User: The target is a VOC domain-containing protein.

Target sequence: MTGFADHRRIATITLVVADYDEAIAWYVGKLGFVLCDDIELGDGKRWVTVTPAVGQGPRLLLAEALDDVQKSRVGDQTGGRVVLFLETDDFARDHATMLENGVEFHETPRHEPYGTVAVFADLYGNLWDLIEPKR

Starting nanobody, numbered sequentially like the target: QVQLVESGGGLVQAGGSLRLSCAASGYDIDYSSMGWFRQAPGKEREGVAAMTAELDLALYADSVKGRFTISRDKGKNTVYLQMDSLKPEDTATYYCAARPPTTTPKPRRHWGQGTQVTVSS

Here is the predicted structure of the unmutated complex.
Amino acid sequence: MTGFADHRRIATITLVVADYDEAIAWYVGKLGFVLCDDIELGDGKRWVTVTPAVGQGPRLLLAEALDDVQKSRVGDQTGGRVVLFLETDDFARDHATMLENGVEFHETPRHEPYGTVAVFADLYGNLWDLIEPKR
Amino acid sequence: QVQLVESGGGLVQAGGSLRLSCAASGYDIDYSSMGWFRQAPGKEREGVAAMTAELDLALYADSVKGRFTISRDKGKNTVYLQMDSLKPEDTATYYCAARPPTTTPKPRRHWGQGTQVTVSS
Repeated sequence: MTGFADHRRIATITLVVADYDEAIAWYVGKLGFVLCDDIELGDGKRWVTVTPAVGQGPRLLLAEALDDVQKSRVGDQTGGRVVLFLETDDFARDHATMLENGVEFHETPRHEPYGTVAVFADLYGNLWDLIEPKR
Repeated sequence: QVQLVESGGGLVQAGGSLRLSCAASGYDIDYSSMGWFRQAPGKEREGVAAMTAELDLALYADSVKGRFTISRDKGKNTVYLQMDSLKPEDTATYYCAARPPTTTPKPRRHWGQGTQVTVSS
């Protein structure tokens, strides 16, 4: 047993992006995410967060790349591995909607023992899994 | 409809303090980004302080860091701006603003009517 309390959670996950507004438009418009924060108090830096569902799970912090190291990670945050898994209660519904919205899927759906899954790419090429877990 | 009501403005001498309140109705502010803005005569409205949705991280404009503190009271659905070490250049109408979560990429903020803060030298 660790000495950590069970009150902890991963609240925010950073995704490095090329431009705040284009990333907002893609995640909100293509994936149906909710824009939670967009705060700027001078200096051009913004605090931008999006989530699939308010009050549930972590938020993505969309962080505009500032230097060459960060810019090199736009679209390549995990070196070609899936960066995040988007769980759904209805794969067929969400897969169809995402296709209609122009989301690029890199495979036809797979029916695995653990669930139905397909890899898709965001606007920069970061890979995600859309997954409906077997229940 | 979202309604925001500011209070706590007034006249104060330089070096003094004021606490602004923003009472919200029509939605739960815990899920909204909340902010304080100000506008002096002949100037554009500028952001002063903000509090992020849910996590309540506080962000400040450079001109007020260390002097102003934003906070949220969940039980009263109210946001505060504690303003210490006030300067004449802080003189402005102060507005509370809310941005509820949205599926619209460029949502409008909801604004209060404003409260006047005047700092005399």

Reply: All structures and binding effects here come from computation rather than measurement.

User: Trial 1 makes Y31N and T52L in the nanobody. What happens?

Reply: Computed binding drops sharply. In the parent, Y31 in CDR1 rests on target V54, and T52 in CDR2 fits against target D37, I39 and W47. The mutant cannot be placed reliably on the target, so there are no new contacts to compare. Leucine may be too bulky at 52, but this trial cannot separate the mutations.

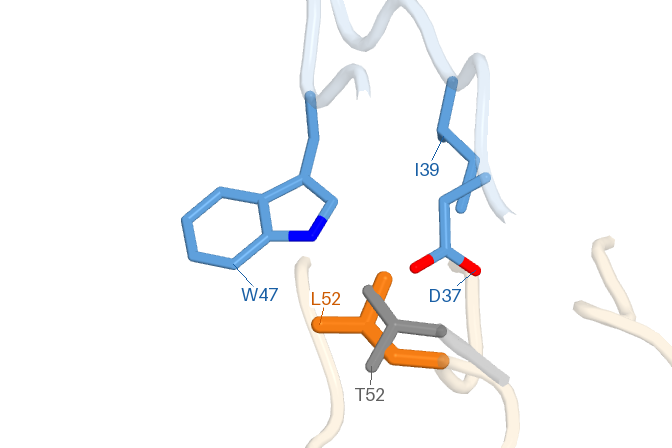
T52L beside target D37, I39 and W47, with the old side chain gray, the new one orange and target residues blue. These views use one predicted model apiece and draw its polar contacts as dashes; the text counts only contacts that most of the models share.

User: What do A53L, L55S and T102I do in trial 2?

Reply: They lower computed binding. In CDR2, L53 keeps its backbone hydrogen bond to target D37 and adds contact with target C36 and V54, while S55 gives up leucine's contact with target A11 and only grazes target R59. In CDR3, I102 holds target L35 as threonine did, but nearby P105 leaves target V28. The lost packing may outweigh the gain.

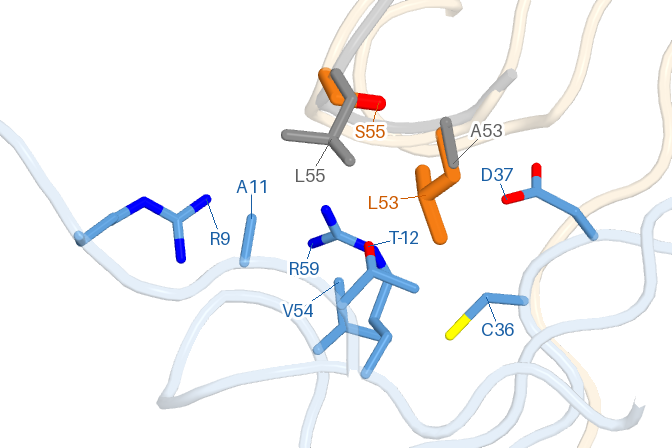
A53L and L55S near target A11, C36, D37, V54 and R59.

User: Trial 3 combines S33H, R99Y and T102I. How does it fare?

Reply: Computed binding falls steeply, and no dependable complex emerges. In the parent, S33 in CDR1 hydrogen-bonds to target D37 and the backbone of C36, R99 in CDR3 bonds to the target's D38 backbone, and T102 pairs with target L35. Rings at 33 and 99 could disrupt this polar network, though no single mutation can be blamed. The starting design remains the parent.

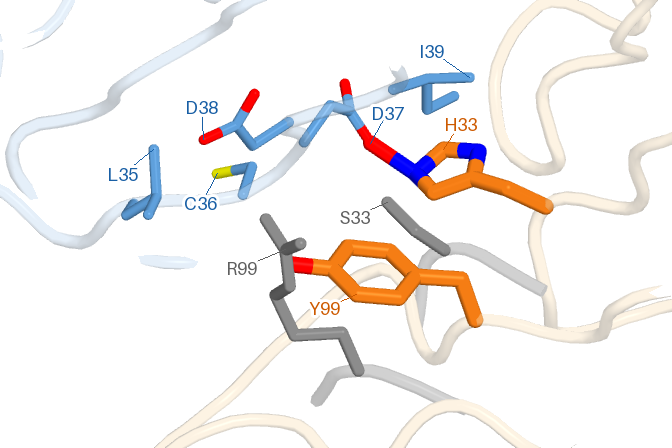
S33H and R99Y along target residues L35 to I39.

User: And P107M alone, in trial 4?

Reply: Computed binding goes up, and this becomes the parent. The contacts do not readily explain why. P107 in CDR3 lies against target L35, whereas M107 has no consistent partner. The nanobody's P105 gains target I24, but R99 loses its bond to the target's D38 backbone. Removing a rigid proline may let the loop settle differently.

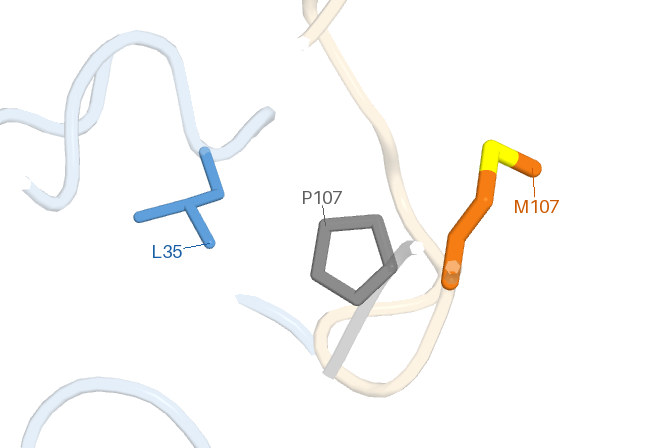
P107M next to target L35.

User: What comes of T102V in trial 5?

Reply: Computed binding goes down. Valine keeps both the backbone hydrogen bond and the packing with target L35, but the nanobody's P105 slips off target V28. Since valine is nearly threonine's shape, the missing hydroxyl may matter for positioning CDR3.

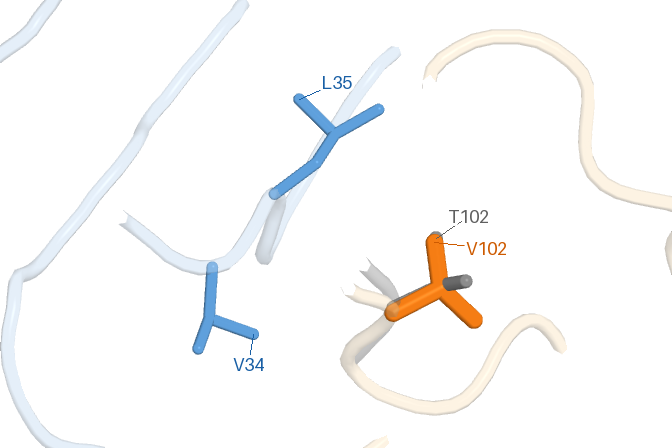
T102V beside target V34 and L35.

User: Trial 6 tries T102L. What does that give?

Reply: A large drop in computed binding. The interactions with target L35 again survive, but P105 now loses both I24 and V28 on the target's helix. Leucine lacks threonine's hydroxyl and its branch near the backbone, which may disturb the loop further. T102 stays.

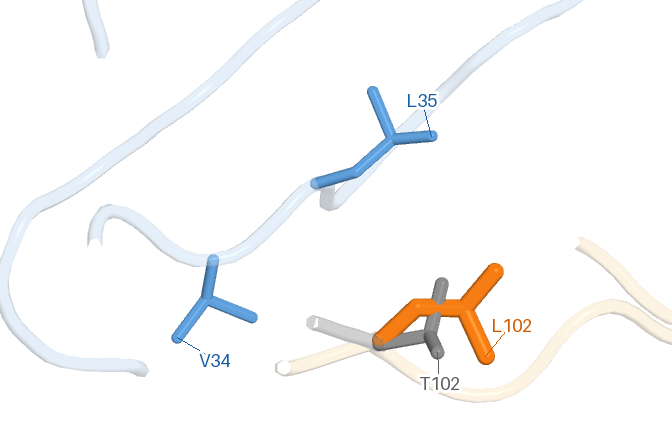
T102L beside target V34 and L35.

User: How about T103R with P105T in trial 7?

Reply: The pair raises computed binding and is carried forward. R103 keeps threonine's contact with target V34 and reaches the backbone of target G32 and P52, where carbonyls suit arginine's hydrogen-bond donors. T105 adds target A25 to the I24 and V28 that proline touched. Elsewhere, M107 meets target L35, R99 regains its bond to target D38, and S33 picks up target I39 while losing its bond to D37. T102 stops packing against target L35. A broader CDR3 footprint may explain the gain, but neither mutation is isolated.

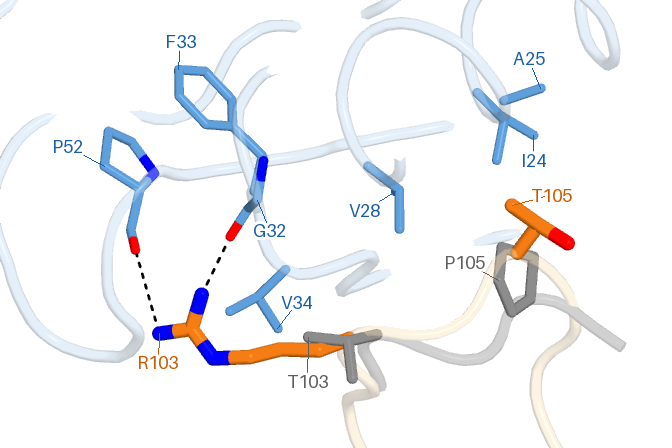
T103R and P105T near target I24, A25, V28, G32, V34 and P52.

User: What is the effect of E54L in trial 8?

Reply: Computed binding declines, so the parent stands. The nanobody's E54 in CDR2 forms a salt bridge with target R59 and a hydrogen bond to the target's G55 backbone. Leucine still touches R59 but can make neither bond, and leaving that positive charge without a partner is the likely cost.

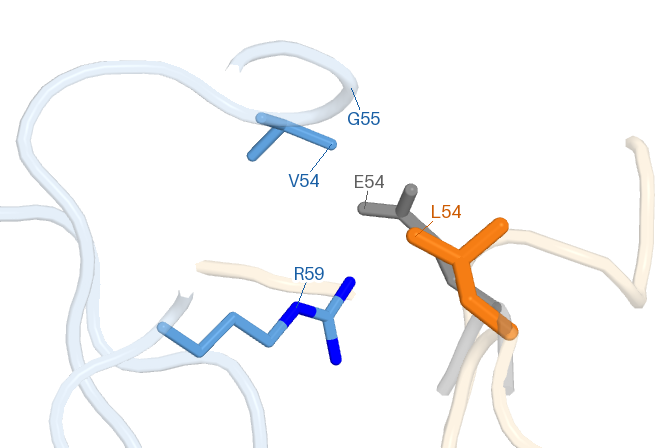
E54L among target V54, G55 and R59.

User: Trial 9 puts E54L together with L55D and R99Q. What happens?

Reply: Up goes computed binding, and all three enter the parent. D55 trades leucine's contact with target A11 for a salt bridge to target R59, while the nanobody's L54 settles against the target's hydrophobic V54. Q99 bonds to the target's D38 backbone as arginine did, and T102 again packs against target L35. Because E54L alone is unfavorable, its companions make the difference, plausibly by moving the acid one position along, though R99Q may also contribute.

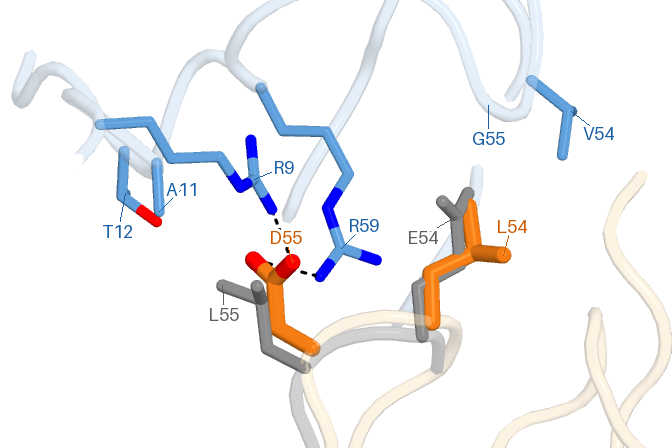
E54L and L55D near target A11, V54, G55 and R59.

User: What about Q99R and T105M in trial 10?

Reply: Computed binding goes down a long way. R99 keeps the bond to the target's D38 backbone, while M105 touches target A25 and V28 but loses I24. R103 gains a bond to target P52, yet S33 and T102 lose their packing on target I39 and L35, respectively. Methionine may be too long to sit snugly against the helix, although the return to arginine could share the cost.

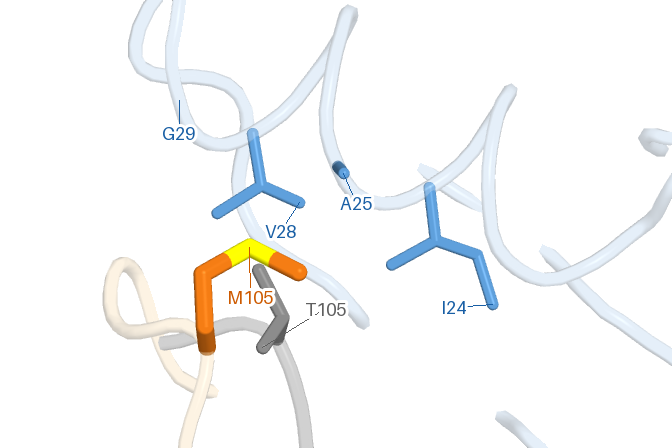
T105M facing target I24, A25 and V28.

User: Trial 11 brings S33Q, T102V and R103F. What is the result?

Reply: There is a steep fall in computed binding. Q33 still touches target I39 but swaps serine's bonds to target C36 and D37 for one to the D38 backbone, which Q99 loses. V102 retains its hold on target L35. F103 covers target V34 but cannot hydrogen-bond to G32. Each mutation could contribute, and the parent is kept.

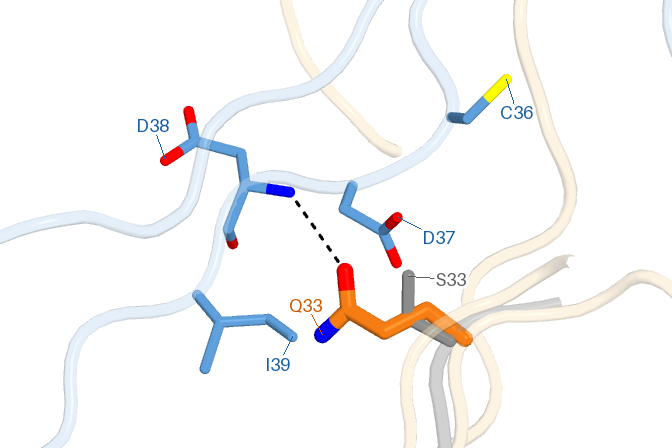
S33Q alongside target C36, D37, D38 and I39.

User: How do Y31R and P101I fare in trial 12?

Reply: Computed binding holds about level, and neither is kept. R31 only brushes target V54, where tyrosine made firmer contact. I101 in CDR3 extends proline's contact with target V54 to V34 and C36. Meanwhile T52 loses target W47 and T105 loses target A25, so gains and losses may cancel.

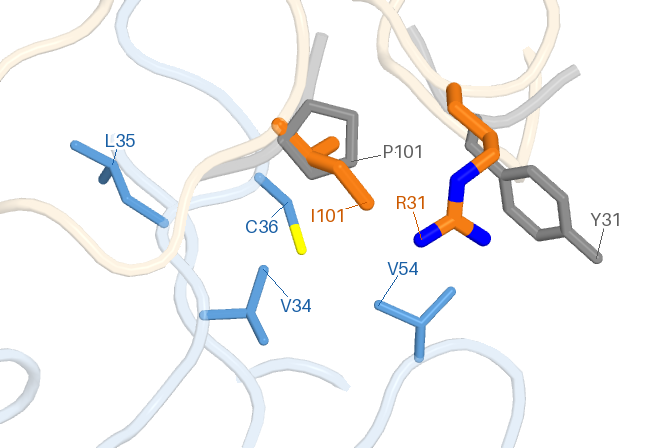
Y31R and P101I near target V34, C36 and V54.

User: And Y31N, L57I and T104G in trial 13?

Reply: Computed binding is essentially unchanged, as is the parent. N31 still touches target V54, I57 in CDR2 meets target W47 as leucine did, and position 104 in CDR3 only skims target V28 and L35 with either residue. Tolerance of Y31N here points toward T52L as the trouble in trial 1, though the parent and accompanying mutations differ.

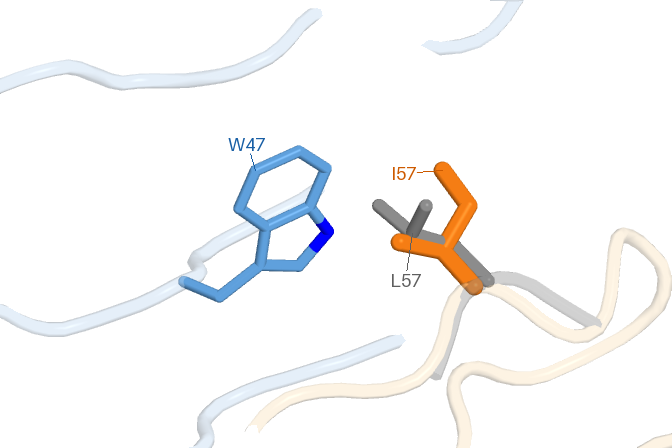
L57I against target W47.

User: What does R103K do in trial 14?

Reply: It leaves computed binding about where it was and is not adopted. Lysine keeps the contact with target V34 but drops the hydrogen bond to the target's G32 backbone. That bond therefore seems dispensable, at least with a long, positive side chain in place.

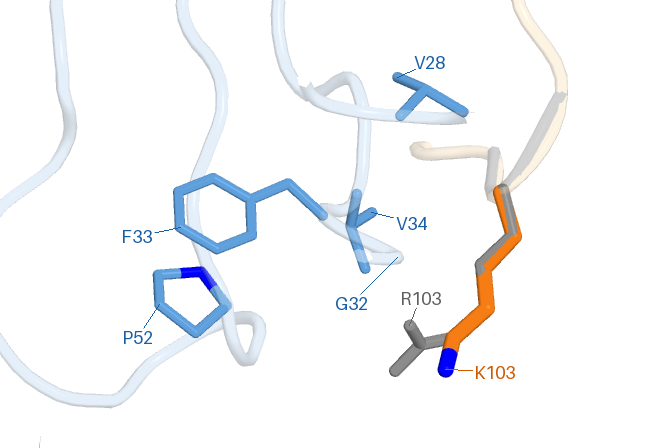
R103K near target G32, V34 and P52.

User: Trial 15 makes S33H by itself. What follows?

Reply: Computed binding goes down sharply. Histidine touches target I39 but loses serine's bonds to target C36 and D37. The nanobody's A50, T52 and L59 also lose target I39, D37 and W47, respectively, and new contacts from Y31 to target G55 and P101 to target C36 do not compensate. The ring probably crowds a site sized for serine, consistent with trials 3 and 11.

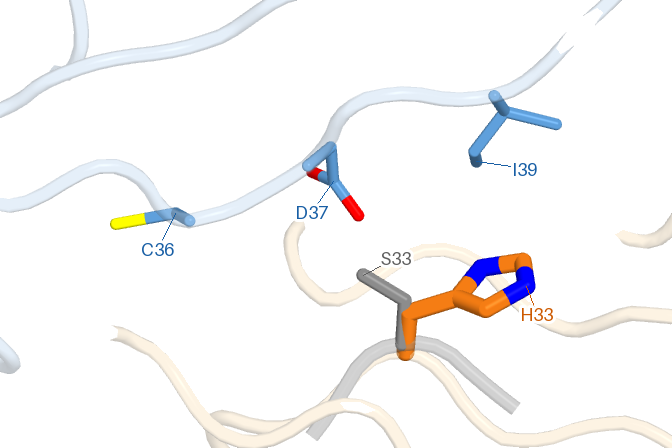
S33H beside target C36, D37 and I39.

User: Which design is best overall?

Reply: The one from trial 9, carrying E54L, L55D, R99Q, T103R, P105T and P107M. Its computed binding is far above the starting design's, and its interface is confidently predicted.

Final sequence: QVQLVESGGGLVQAGGSLRLSCAASGYDIDYSSMGWFRQAPGKEREGVAAMTALDDLALYADSVKGRFTISRDKGKNTVYLQMDSLKPEDTATYYCAAQPPTRTTKMRRHWGQGTQVTVSS

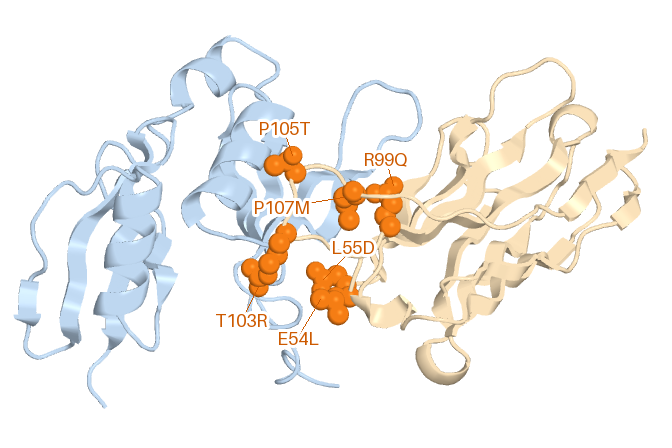
The whole final complex, with the target pale blue, the nanobody pale orange and the side chains that differ from the start as orange spheres.

User: What does this target want from a binder?

Reply: The predictions favor a close fit along the target's strand from V34 to I39. In the nanobody, that means a small S33 bonding to target C36 and D37, T102 pairing with target L35, and Q99 reaching the target's D38 backbone. M107 also lies along this strand in the final model, while A50, T52, L57 and L59 cover the target's hydrophobic I39 and W47.

Around that core, the predictions favor an acid facing target R59, with D55 beside a hydrophobic L54 in the best design. They also favor a compact T105 against the target's helix and a long arginine or lysine at 103 over target V34. Positions 31, 101 and 104 appear more forgiving.

They disfavor larger side chains at 33, hydrophobic replacements for T102 and leaving target R59 without an acidic partner. Leucine at 52 and methionine at 105 are also suspect, though each appears only alongside another mutation.